# Mutating an antibody Fv against a DUF5615 protein

The target was a bacterial DUF5615 domain-containing protein.

Target sequence: MTIRLYLDEDVRPLLATVLRSRGYDVLTAAEAGRTGEPDLNQLEYAASEGRAFVTHNIRDFQRLAKEYGQQGLRHGGIVFAPQMPFKDLLRLTLRMLSQVGEEAFQDRVEWLTRFHG

Starting Fv, numbered sequentially along each chain: VH: EVQLQESGPSLVKPSQTLSLTCSVTGDSITYYEWSWIRKFPGNKLEYMGYIDYDGGTAYHPSLKSRISITRDTSKNQYYLQLNSVTTEDTATYYCARSTGRYWGQGTSVTVSS VL: DIVLTQSPATLSVTPGDSVSLSCRASQSIHADLHWYQQKSHESPRLLIKYATQLVSGIPSRFSGSGSGTDFTLSINSVETEDFGMYFCQQYFDDVYTFGGGTKLEIK

All structures and binding effects described here came from computation rather than experiment.

## The CDR-H2 and CDR-L2 contacts

The first mutant was VH Y53E, in CDR-H2. The tyrosine packed against target P82, M84 and T113 and hydrogen-bonded to H116. The mutation was predicted to diminish binding relative to the starting Fv. No reliable pose emerged, but a charged glutamate was probably a poor substitute for a ring on this largely nonpolar patch.

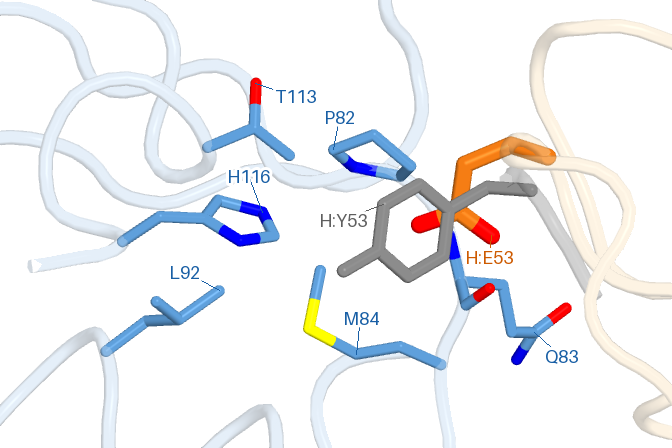
VH Y53E laid onto the earlier pose near target P82, M84, T113 and H116, with the old side chain gray, the new one orange and target residues blue. Here and below, any dashes link polar atoms that lie close in one sampled model; the text counts only contacts that most of the models share.

VL Y50L replaced a CDR-L2 tyrosine that lay against target D10, R12 and P13 and hydrogen-bonded to the D10 backbone. By the model, this mutant was less likely to bind than the starting Fv. Its placement was uncertain, though leucine could have supplied neither the flat ring nor the hydrogen bond.

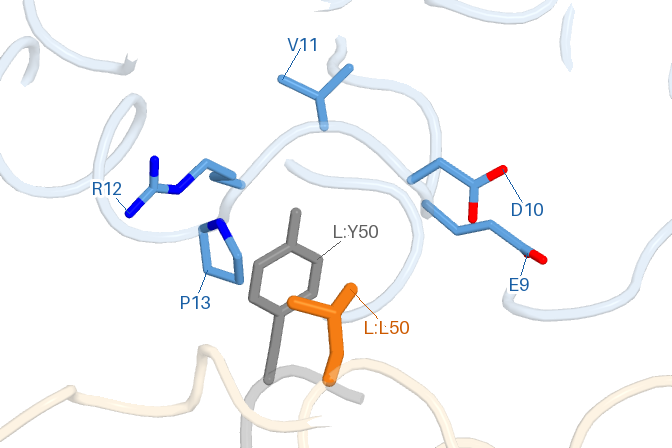
VL Y50L beside target residues E9 to P13.

## VH residues facing target Q83 to P85

VH E33Y altered a CDR-H1 glutamate that only grazed target Q83, M84 and P85. The modelled interaction got weaker, and the starting Fv remained the current lead. Without a dependable pose, crowding by the large ring was only a possible explanation.

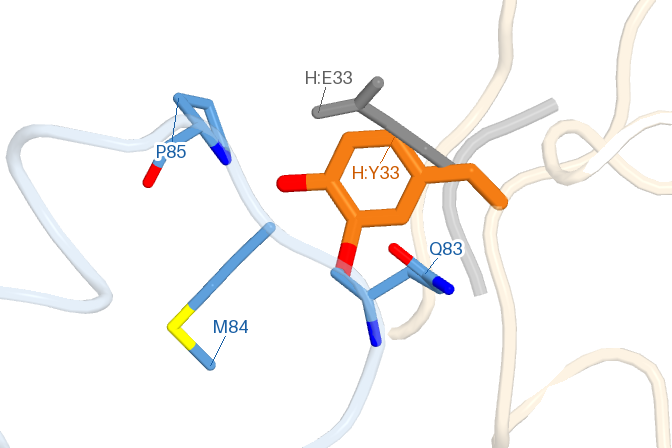
VH E33Y with target Q83, M84 and P85.

In CDR-H2, VH Y50R exchanged a tyrosine that rested on target P85. It was predicted to boost binding greatly, and the mutant became the current lead. The arginine hardly reached P85, but VH D52 now packed there and VH E33 settled against target Q83, while VH R101 lost its salt bridge to target D10. Removing the ring may have let these neighbours approach, although the contacts did not fully explain so large a gain.

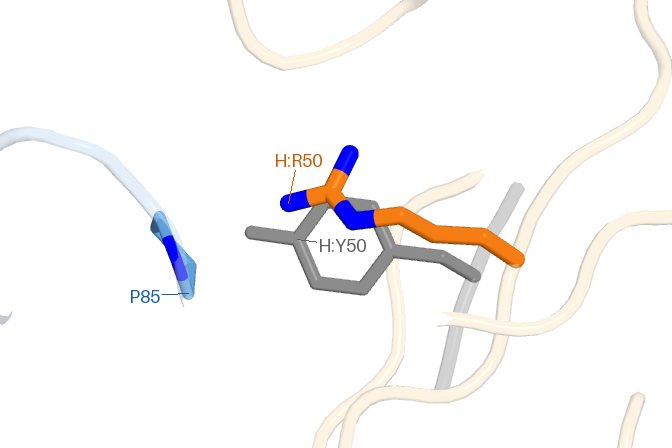
VH Y50R next to target P85.

VH E33I was then made in that background, where the glutamate packed on target Q83 and M84. It was expected to enhance affinity and was carried forward. Isoleucine kept both contacts and added a backbone hydrogen bond to Q83. VL F92 gained a backbone hydrogen bond to target R12, while VL Y91 lost a hydrogen bond to Q83. A compact nonpolar side chain probably suited the methionine better than a carboxylate, without the bulk of tyrosine.

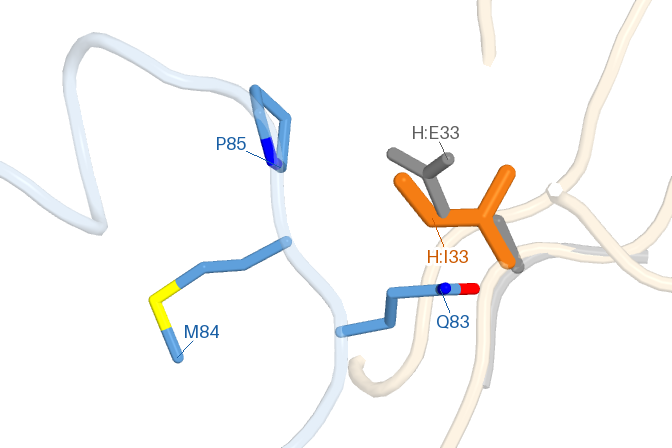
VH E33I with target Q83, M84 and P85.

## Around target R12, P13 and R59

The next mutant was VH D27A + VL Y50W. The CDR-H1 aspartate brushed target R59, and the tyrosine held its site on target D10, R12 and P13. Predicted binding was essentially unchanged, so the current lead stayed. Alanine likewise only skimmed R59. Tryptophan covered R12 and P13 and hydrogen-bonded to the backbone of target E9 instead of D10, while VL Y91 came off R12. Another aromatic hydrogen-bond donor seemed acceptable here, although the two mutations could have offset each other.

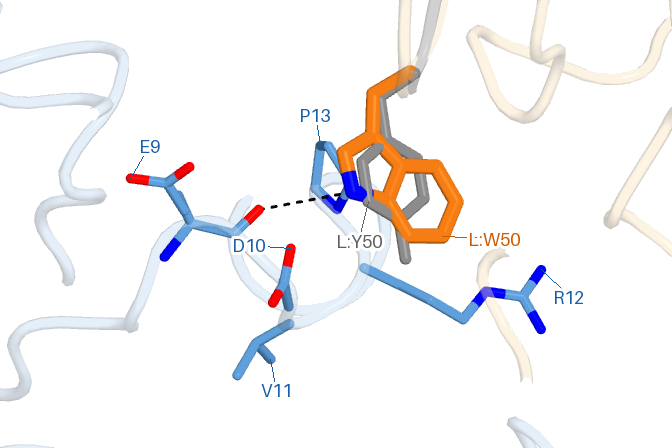
VL Y50W beside target residues E9 to P13.

VH Y32T + VL Q53Y changed both chains. The CDR-H1 tyrosine packed on target Q83 and hydrogen-bonded to the H56 backbone, and the CDR-L2 glutamine lay against target A30. Together the mutations were expected to reduce affinity. Threonine kept Q83 but not the H56 bond, and the new tyrosine touched target P13 as well as A30. The VH I33 backbone bond to Q83 and the VL Y91 contact with target R12 disappeared. A loosened CDR-H1 was a plausible cause, but neither mutation was tested alone.

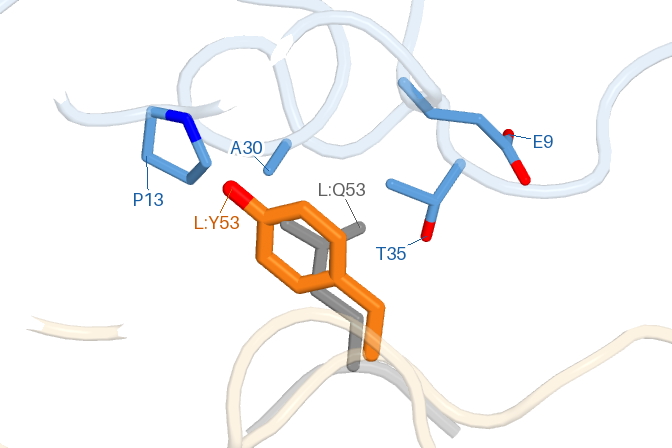
VL Q53Y among target E9, P13, A30 and T35.

VL A31S + VL Y91S combined a CDR-L1 alanine that had no lasting target contact with a CDR-L3 tyrosine that packed on target R12. The model made this mutant more likely to bind, and it became the current lead. The serines only lightly touched target P13 and R12, respectively, but VL H30 gained a hydrogen bond to target T17. The pair may have let CDR-L1 sit better against the target helix, though neither serine could be credited separately.

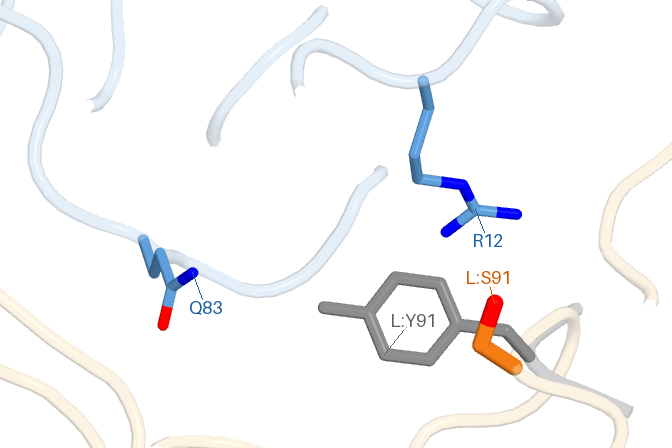
VL Y91S with target R12 and Q83.

VL Y50L was tried again in this lead, where the tyrosine still bonded to the target D10 backbone and packed on D10, R12 and P13. The modelled interaction became much weaker. Leucine kept some packing on D10 and P13 but lost R12 and the hydrogen bond. VL D32 moved against R12, VL Q53 left target A30 for T35 and the E9 backbone, and VL H30 lost its bond to T17. These shifts apparently could not replace a polar aromatic side chain.

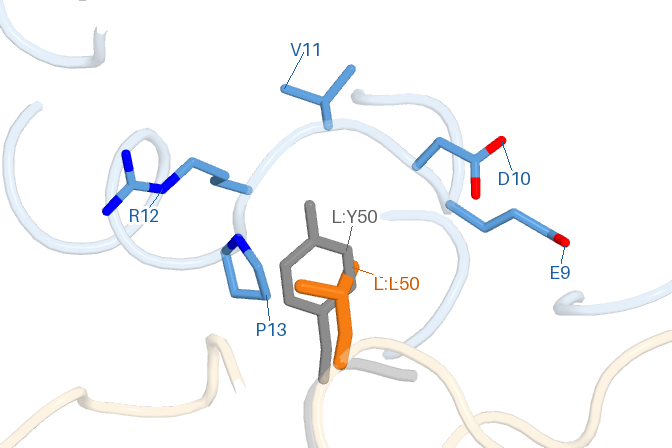
VL Y50L against target E9, D10, V11, R12 and P13.

VL Q53R lengthened and charged the glutamine that rested on target A30. A large drop in affinity was expected. Arginine kept A30 and hydrogen-bonded to the target E9 backbone, and VL D32 packed on target R12. However, VL Y50 lost both its packing and its bond to D10, and VL H30 lost its bond to T17. The larger side chain may have gained its own contact at the expense of a more valuable neighbour.

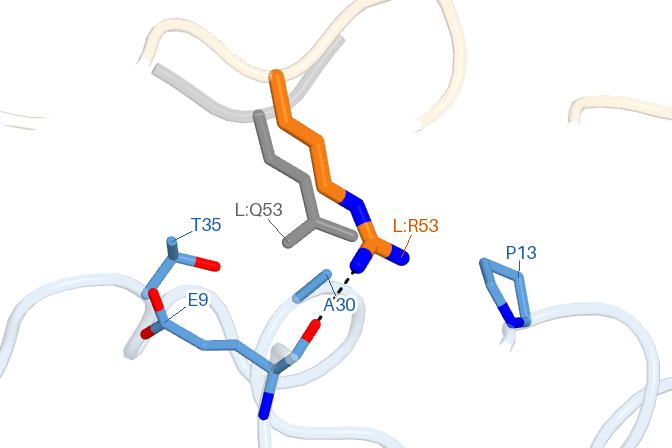
VL Q53R among target E9, P13, A30 and T35.

## Along the target's E9 and Q83 loops

In VH R50F + VH S98N, the arginine had been just within reach of target P85, and the CDR-H3 serine just within reach of target Q83. The pair was predicted to diminish binding. Phenylalanine packed on P85, while asparagine stayed marginal. VL D32 gained packing on target R12, but VL H30, Y50 and Q53 lost contacts with target T17, D10 and A30, respectively. This fitted the earlier suggestion that a ring at VH 50 hindered the overall fit, although the asparagine could also have contributed.

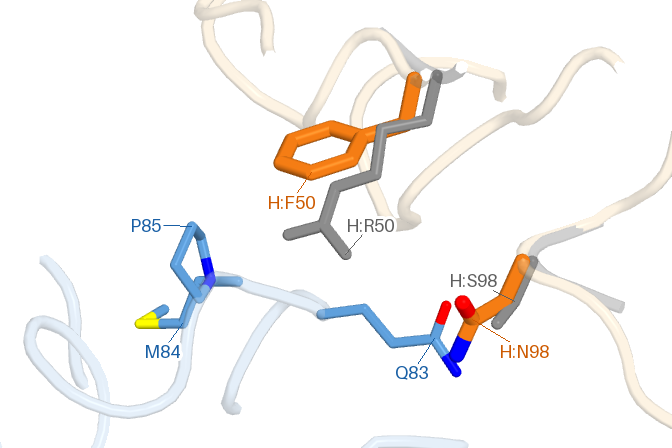
VH R50F + VH S98N near target Q83, M84 and P85.

VH D52W + VL K49E replaced an aspartate that packed on target P85 and a framework lysine that formed salt bridges with target E9 and D10. By the model, the mutant was far less likely to bind. Tryptophan merely grazed target D88, and glutamate made no stable contact. VL Y50 lost its hold on D10, and VL H30 its bond to target T17. Reversing a charge beside two acidic residues was the likeliest cause, though the bulky tryptophan may have shared the blame.

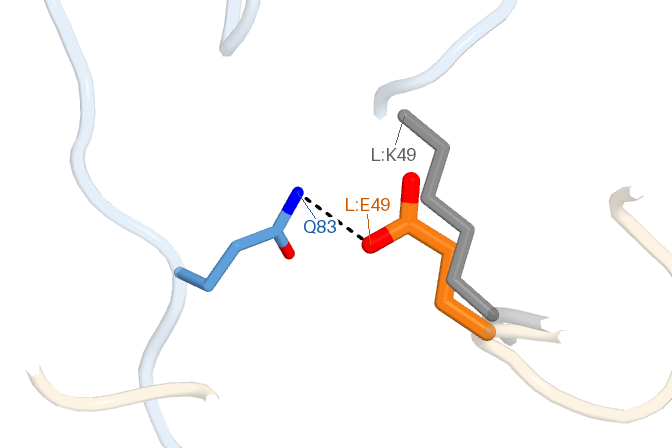
VL K49E, with the old binder laid onto the new pose and target Q83 drawn.

VL Y50V put a small branched residue in place of the tyrosine spanning target D10, R12 and P13. It was predicted to diminish binding sharply. The model could not place this mutant with confidence. Like leucine, valine lacked the ring and side-chain donor that tyrosine and tryptophan shared, which probably accounted for the loss.

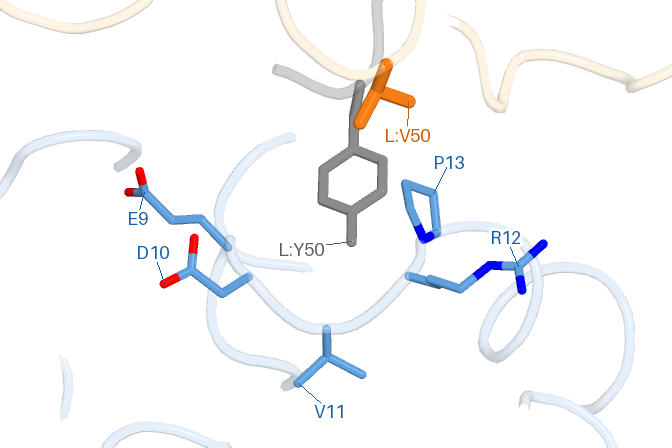
VL Y50V beside target residues E9 to P13.

VH Y32L changed a tyrosine that, in the current lead, packed on target Q83 but no longer bonded to H56. The modelled interaction got far weaker. Leucine still touched Q83, yet VH I33 came off target M84, VH D52 came off P85, and VL H30 lost its bond to T17. Together with the threonine mutant, this suggested that the tyrosine helped position its neighbours.

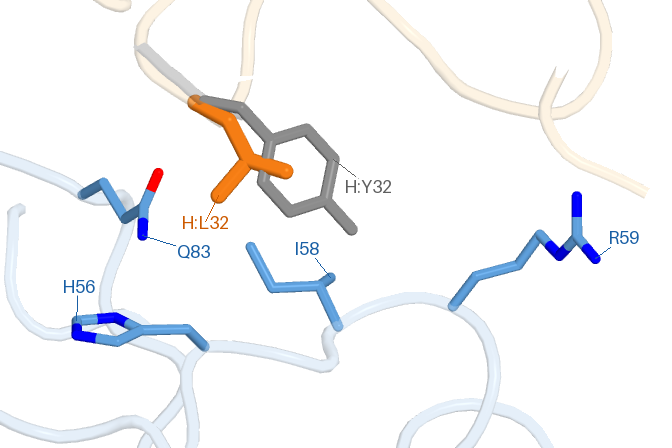
VH Y32L with target H56, I58, R59 and Q83.

VL F92G removed the side chain of a CDR-L3 residue whose backbone hydrogen-bonded to target R12. Expected affinity stayed about the same, and the current lead was kept. Glycine barely met R12 and the VL H30 bond to target T17 was lost, while VL D32 packed on R12. The phenyl ring seemed dispensable, and the T17 bond was evidently not essential by itself.

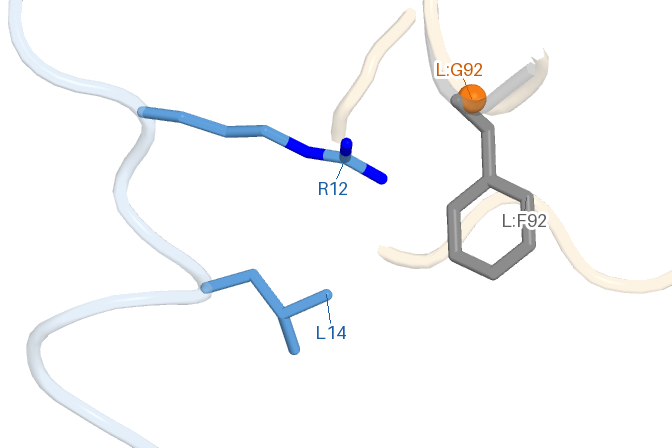
VL F92G near target R12 and L14.

## The interface as a whole

The best design carried VH E33I + VH Y50R + VL A31S + VL Y91S. It had a confidently modelled interface and was far more likely to bind, by the model, than the starting Fv.

Final Fv: VH: EVQLQESGPSLVKPSQTLSLTCSVTGDSITYYIWSWIRKFPGNKLEYMGRIDYDGGTAYHPSLKSRISITRDTSKNQYYLQLNSVTTEDTATYYCARSTGRYWGQGTSVTVSS VL: DIVLTQSPATLSVTPGDSVSLSCRASQSIHSDLHWYQQKSHESPRLLIKYATQLVSGIPSRFSGSGSGTDFTLSINSVETEDFGMYFCQQSFDDVYTFGGGTKLEIK

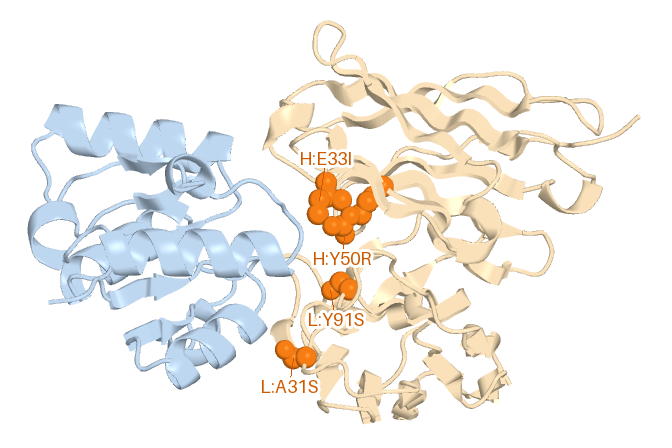
The final complex, with the target pale blue, the binder pale orange and the side chains that differ from the start as orange spheres.

The predictions favored a binder that held two patches together. At target E9 to P13, they favored a positive VL K49 facing the acidic pair and an aromatic hydrogen-bond donor at VL 50, with glutamine retained at VL 53. VL D32 formed a salt bridge with target R12, and the serine pair at VL 31 and 91 was preferred to the original residues.

At target P82 to P85, the predictions favored tyrosines at VH 32 and 53, a compact hydrophobic residue at VH 33, and arginine over an aromatic ring at VH 50. VH G26 and Y31 also contacted the target but were never varied.

The changes to avoid were aliphatic replacements for VL Y50 or VH Y32, glutamate at VH 53, tyrosine at VH 33, arginine at VL 53 and, probably, negative charge facing target E9 and D10. A new contact was often worth less in these predictions than the neighbouring contacts it displaced.